# Mutating a minibinder against an Acidilobus 5'-deoxynucleotidase

The target was a 5'-deoxynucleotidase from Acidilobus, or possibly one domain of it.

Target sequence: MRLPDVIVALNSLSRTGWMLRGVPSSLAESVSQHSFASALIAAEVASSAGLDPFKAAFIALVHDIGESVIGDISRSADIKEEKEAAERRAIEGLEISSLIKASAIEYSEGKTPEAQAAKVGDLVSTMLQGRYYEALGFKVSDIVTSSCKEAKDAIAKLSNGSKILETLSRNGIELNC

Starting 70-residue minibinder: RPNPMPVVTEKFLDHLEKDAKERPHDPNLLAILNQREGHVGIIAKKAAPSDAETIRQIRERIQRIRRILQ

Computed backbone of the complex, before any changes:
Amino acid sequence: MRLPDVIVALNSLSRTGWMLRGVPSSLAESVSQHSFASALIAAEVASSAGLDPFKAAFIALVHDIGESVIGDISRSADIKEEKEAAERRAIEGLEISSLIKASAIEYSEGKTPEAQAAKVGDLVSTMLQGRYYEALGFKVSDIVTSSCKEAKDAIAKLSNGSKILETLSRNGIELNC
Amino acid sequence: RPNPMPVVTEKFLDHLEKDAKERPHDPNLLAILNQREGHVGIIAKKAAPSDAETIRQIRERIQRIRRILQ
């Protein structure tokens, strides 16, 4: 797949986790919308942690690029190894720039501080979207609680975790799970 | 080493088929199926000839699940 098909696929794929909990397809966030929100939060997190906010934002922006090929299959713990292998093959097979592919792989490996900041962006983005759906009356509290707890755990792995929590709180983002 | 893509897709469709049998009137399950069918259509246009049988089997399975949904 080349970049135009990748873009159309990510814009057209709604996140199935919301839809399975009763969010209608007209309201369910797309993978691209999720990636946008993840990138903005990753920039805030990385800036407050003394990391590279441009790198963290870019990693978060492209972290789900492999879903253009395999679709949204996130949070399936029973096939974690098969999912990771399929995602890596999907990313490697894309006919797009090596920078985008390397950044998506850097996210998946999760070893650099900027990839870890991008992971926080992913989890906080999901928590915020879930709180929005809760406010509308949808029963998505399991996703809100799990993403909130995972975000706290991911922040605890970063050296400036208290600064990150303070920055999120200043932006009106509270991690009270 | 085996291509993990068919295994991952089959697991997704296993879950969707189970949900469809339990909730055949759920409009969100039909929407999920339609979204996956459209996405398979995009993949199929770019697929290598060696993937043609796998894609055909996936499409047949999607139609089987569609017959469960009302």
């Amino acid at each position: 797949m080349r970049l135009p098909d990748v873009i159309v696929a990510l814009n057209s794929l709604s996140r199935t986790g919301w839809m399975l909990r009763g969010v209608p397809s007209s309201l369910a966030e797309s993978v691209s919308q999720h990636s946008f929100a993840s990138a903005l939060i990753a920039a805030e997190v990385a800036s407050s942690a003394g990391l590279d906010p441009f790198k963290a934002a870019f990693i978060a922006l492209v972290h789900d690029i492999g879903e253009s090929v395999i679709g949204d299959i996130s949070r399936s713990a029973d096939i974690k190894e098969e999912k990771e292998a399929a995602e890596r093959r999907a990313i490697e097979g894309l006919e797009i720039s090596s920078l985008i592919k390397a950044s998506a792989i850097e996210y998946s490996e999760g070893k650099t501080p900027e990839a870890q900041a991008a992971k926080v962006g992913d989890l906080v983005s999901t928590m915020l979207q879930g709180r929005y759906y809760e406010a509308l009356g949808f029963k998505v509290s399991d996703i809100v609680t799990s993403s909130c707890k995972e975000a706290k755990d991911a922040i605890a792995k970063l050296s400036n975790g208290s600064k990150i929590l303070e920055t999120l709180s200043r932006n009106g983002i509270e991690l009270n799970c | 080493r085996p291509n993990p893509m068919p295994v991952v897709t089959e697991k997704f469709l296993d879950h969707l088929e189970k949900d469809a049998k339990e909730r055949p009137h759920d409009p969100n399950l039909l929407a999920i199926l339609n979204q996956r069918e459209g996405h398979v259509g995009i993949i199929a246009k770019k697929a290598a000839p060696s993937d043609a049988e796998t894609i055909r089997q996936i499409r047949e399975r999607i139609q089987r699940i569609r017959r469960i949904l009302q």

The site on the target included a largely nonpolar patch at T16, M19 and L20 with its flanking loops, a stretch running from E67 to I79, and a helix carrying E82, A86 and R89. Binder helix 1 lay mainly against that helix, while binder helix 2 reached from the patch to target V69. All structures and outcomes here were computed with a prediction model rather than measured, so real binding may differ.

## Trial 1: V8R, I32S and H39V

With the starting design as the current lead, V8R, I32S and H39V together made predicted affinity much lower. V8, in helix 1, had packed against target I73, E82 and A86. In helix 2, I32 had covered the nonpolar patch and H39 had hydrogen-bonded to the backbone of target S68. The variant could not be placed reliably, and no single mutation could be blamed.

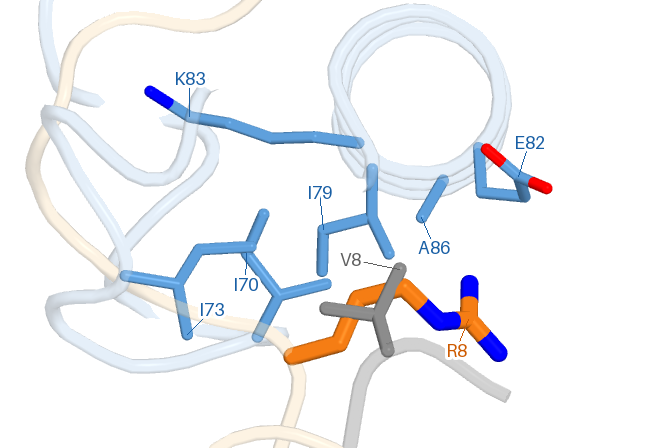
V8R laid onto the earlier pose, with the old side chain gray, the new one orange and target residues, including I73, E82 and A86, blue. Dashes in these pictures mark polar contacts in a single prediction; only those that persist from model to model count as bonds in the text.

## Trial 2: I32R

On its own, I32R was predicted to be strongly deleterious. Isoleucine had rested on target T16, M19 and L20, whereas arginine left the binding mode uncertain. Burying a charge against nonpolar side chains is costly, which probably explained the loss.

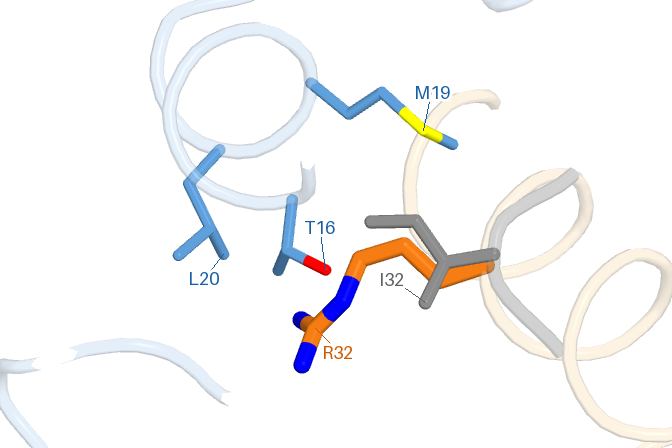
I32R beside target T16, M19 and L20.

## Trial 3: I32Q

Predicted affinity was also much lower with I32Q, and again no dependable complex emerged. Glutamine is polar but uncharged, suggesting that the patch needed a hydrophobic partner and that avoiding charge was not enough.

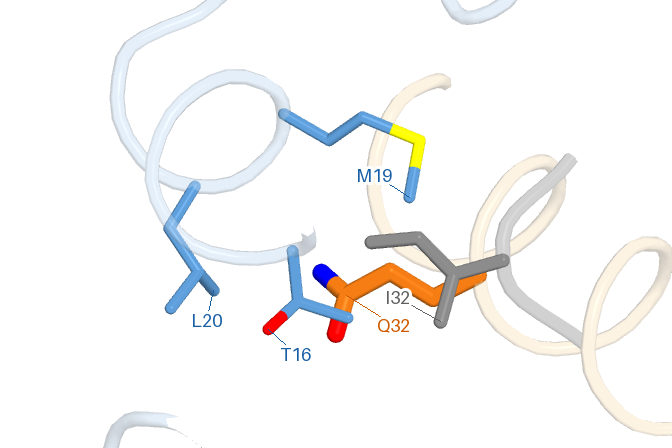
I32Q beside target T16, M19 and L20.

## Trial 4: V8W, I32L and H39Y

The modelled interface deteriorated sharply with V8W, I32L and H39Y, leaving no trustworthy pose. Leucine kept position 32 hydrophobic but changed its shape, while the larger rings may have crowded the target around I73 and S68. These effects could not be separated.

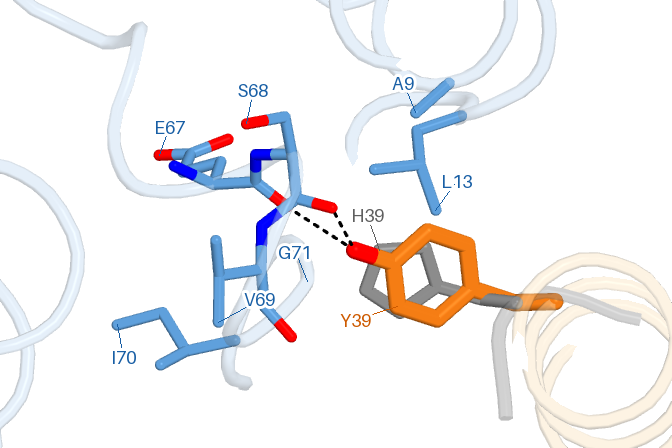
H39Y near target L13, S68, V69 and I70.

## Trial 5: I43K

I43K, in helix 2, was predicted to be neutral. Like isoleucine, lysine packed against target V69, and it added a hydrogen bond to that residue's backbone. Its long hydrocarbon stem plausibly stood in for isoleucine. The starting design remained the current lead.

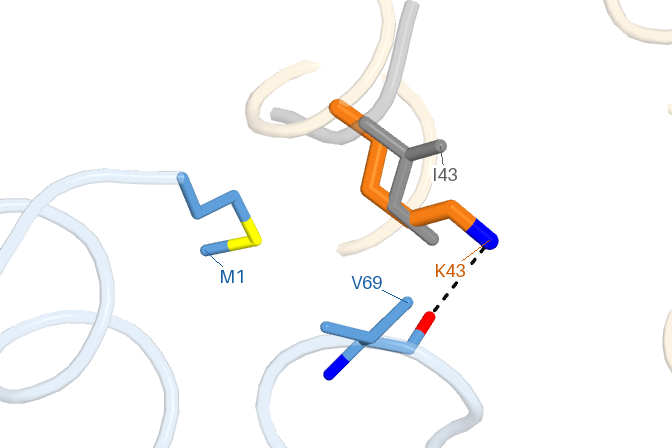
I43K near target M1 and V69.

## Trial 6: K46E

Reversing a charge in helix 2 with K46E gave higher predicted affinity. Lysine had touched target M1 and formed a salt bridge with target D5, yet glutamate made no lasting contact. Elsewhere, binder F12 gained packing against target R75, and the hydrogen bonding of binder H39 moved from the backbone of target S68 to that of V69 and G71.

The local contacts did not explain the gain, though the binder may have settled differently. This variant became the current lead.

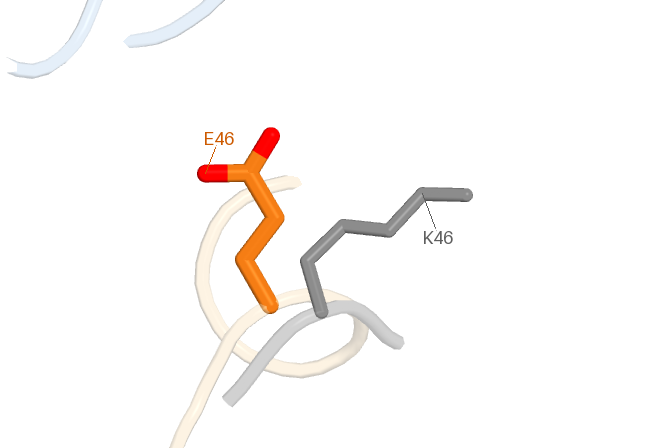
K46E, with the old binder laid onto the new pose and no target residue close enough to draw.

## Trial 7: N28E, Q35K and R36E

Combining N28E, Q35K and R36E lowered predicted affinity greatly. These helix 2 positions had all hydrogen-bonded to the target's backbone: N28 at M19, V23 and S25, Q35 at S14, and R36 at I70. The variant had no reliable placement. Glutamate cannot donate hydrogen bonds to backbone carbonyls, which may have contributed.

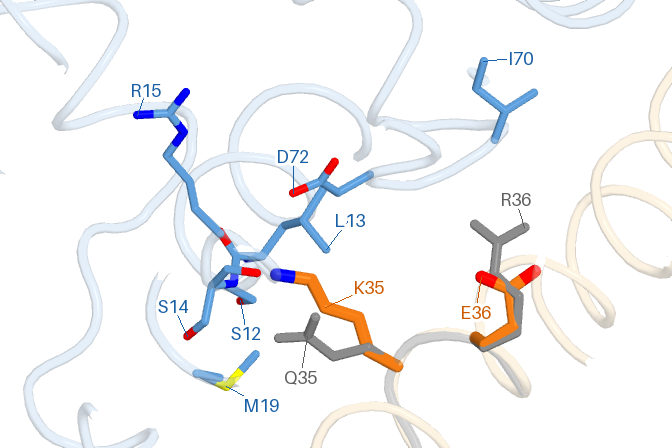
Q35K and R36E laid onto the earlier pose, near target L13, S14, I70 and D72.

## Trial 8: M5E, D19I and H39R

With M5E, D19I and H39R, the modelled interface improved. In helix 1, M5 had packed against target I70, A86, R89 and A90; glutamate kept I70 and R89 and formed a salt bridge with the latter. D19I exchanged a salt bridge to target R75 for a glancing contact with L20. R39 hydrogen-bonded to the backbone of target S68 instead of V69 and G71, and lay against L13, I70 and G71.

The new charge pair was a plausible contributor, but its effect was not isolated. All three mutations joined K46E in the current lead.

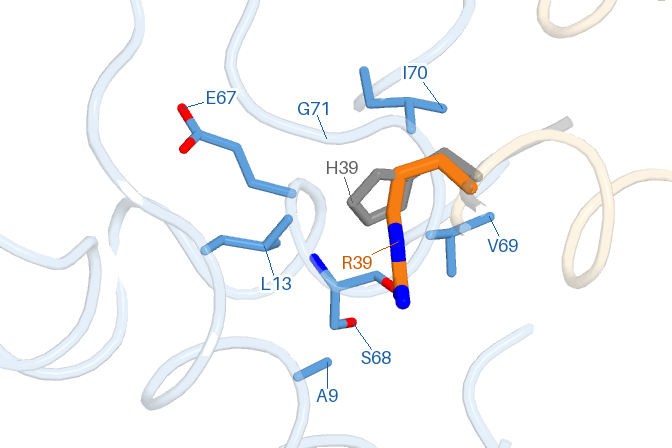
H39R near target L13, S68, I70 and G71.

## Trial 9: E5Q, H15E and R39N

Predicted affinity was essentially unchanged by E5Q, H15E and R39N, which were not kept. Q5 still touched target R89, without the salt bridge. In helix 1, H15E lost a hydrogen bond to target S76, while N39 bonded to the backbone of target V69 instead of S68. Gains elsewhere, including a salt bridge from binder K11 to target D78, may have offset the losses.

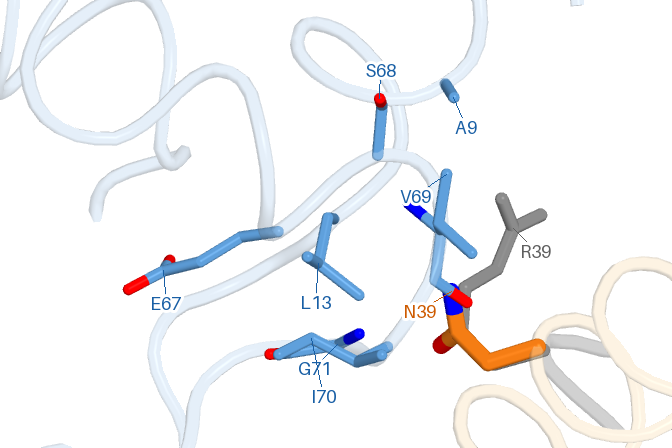
R39N near target S68, V69, I70 and G71.

## Trial 10: N28I

The single mutation N28I was predicted to be highly deleterious. Asparagine had hydrogen-bonded to the backbone of target M19, G22 and V23, whereas isoleucine only rested against M19, G22 and P24. Nonpolar contact apparently could not replace an amide that satisfied exposed backbone groups.

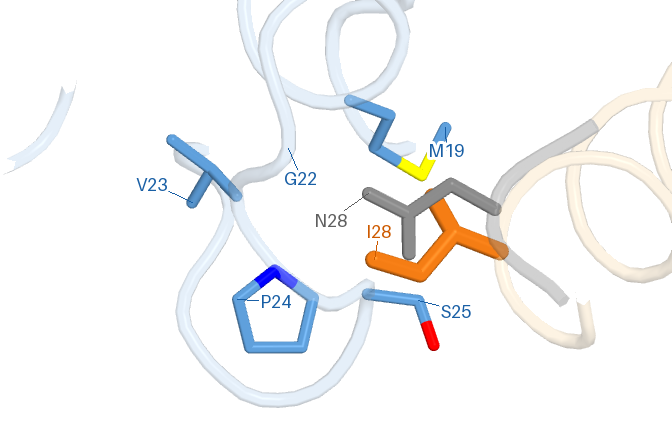
N28I beside target M19, G22, V23 and P24.

## Trial 11: H15D, R23V and R36F

H15D, R23V and R36F together gave lower predicted affinity. Each removed hydrogen bonding to the target: H15 to S76, the loop residue R23 to the backbone of L20, and R36 to the backbone of I70 and D72. Binder D15 and V23 made no persistent contact, and the packing of F36 against target I73 seemingly did not compensate.

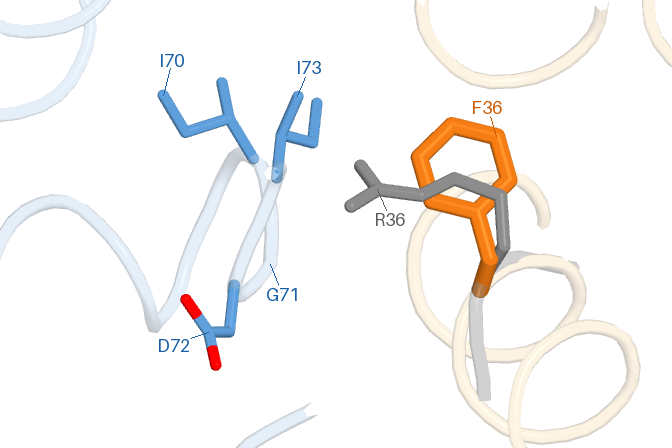
R36F near target I70, G71, D72 and I73.

## Trial 12: R23F

The modelled interface deteriorated severely with R23F. Arginine's hydrogen bond to the backbone of target L20 disappeared, and phenylalanine found no stable partner. Binder helix 1 also lost packing against target I79 and R89, so the loop arginine may have helped to seat the whole binder.

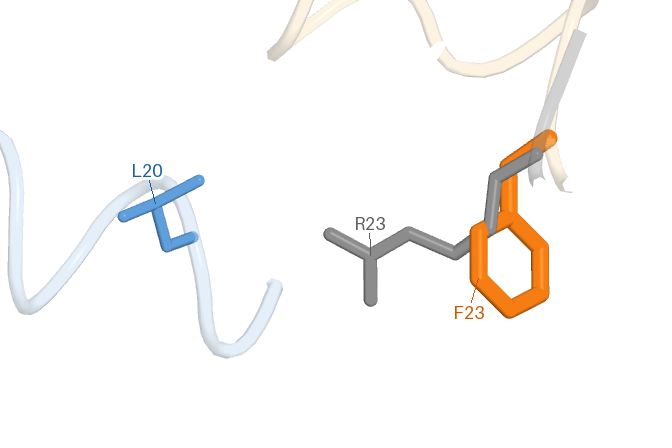
R23F near target L20.

## Trial 13: I32Q

Tried again, now on the lead from trial 8, I32Q lowered predicted affinity. Glutamine hydrogen-bonded to target T16 but gave up isoleucine's contact with M19 and L20, and binder N28 lost its bonds to the backbone of target M19 and V23. As in trial 3, hydrophobic cover appeared to suit this patch better.

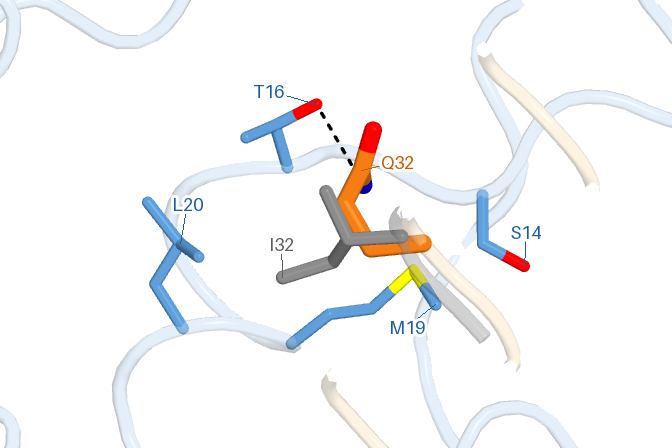
I32Q beside target S14, T16, M19 and L20.

## Trial 14: N28R, Q35E and I42R

The helix 2 mutations N28R, Q35E and I42R were together predicted to be very deleterious. R28 kept backbone hydrogen bonding only at target G22, and E35 lost the bond to target S14. R42 gained a bond to the backbone of target V69 but lost isoleucine's contact with M1. Given trial 10, replacing N28 was a likely contributor.

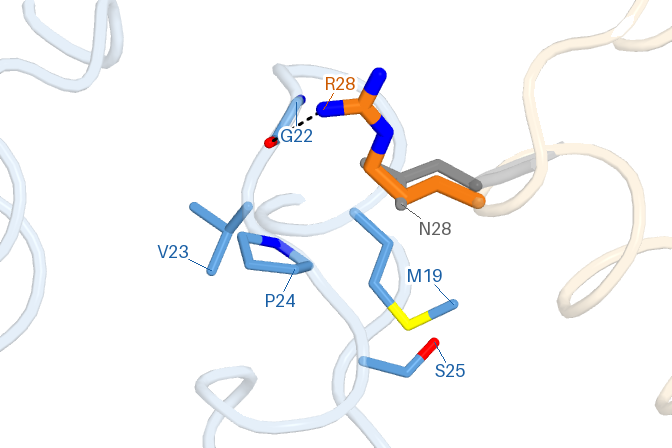
N28R beside target M19, G22, V23 and P24.

## Trial 15: T9I, H15K and A31V

T9I, H15K and A31V were jointly predicted to be beneficial and were kept. Position 9, in helix 1, had no consistent target contact before or after. K15 lost histidine's hydrogen bond to target S76 and only grazed L20 and S74. In helix 2, V31 packed against target M19 and S25, which alanine had scarcely reached. Binder K11 also gained a salt bridge with target D78. Fuller packing beside the patch may have helped, though valine was never tested alone.

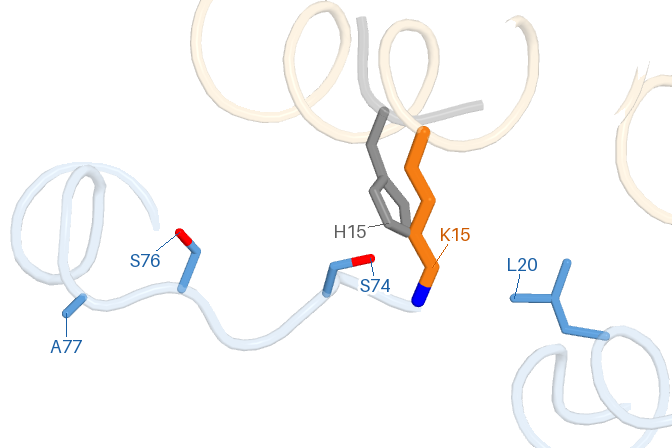
H15K near target L20, S74, S76 and A77.

## The final design

The best design came from trial 15 and carried M5E, T9I, H15K, D19I, A31V, H39R and K46E. Its interface was modelled with confidence, and its predicted affinity was much higher than at the start.

Final sequence: RPNPEPVVIEKFLDKLEKIAKERPHDPNLLVILNQREGRVGIIAKEAAPSDAETIRQIRERIQRIRRILQ

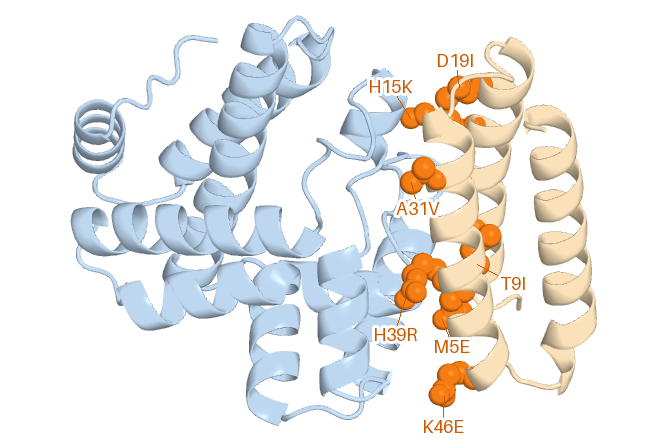
The final complex, with the target pale blue, the binder pale orange and side chains that differ from the start as orange spheres.

## What this target wants from a binder

The predictions favored a hydrophobic center bordered by hydrogen bonds to the target's backbone. Single mutations gave the clearest evidence, supporting isoleucine at binder position 32 over target T16, M19 and L20, asparagine at 28 against the adjoining loop, and arginine at 23 reaching the backbone of target L20.

Evidence from combined mutations was less direct. It favored valine at binder position 31 and hydrogen-bond donors at 35, 36 and 39, the last accommodating histidine, arginine or asparagine. In the final helix 1, P4, V7 and V8 supplied compact nonpolar packing around target E82, while E5 and K11 paired with target R89 and D78.

The predictions disfavored polar or charged residues at binder position 32, hydrophobic replacements at 23 or 28 and, more tentatively, bulky residues at 8. Salt bridges alone were a poor guide: at position 46, a glutamate with no lasting contact was preferred to a lysine that formed one.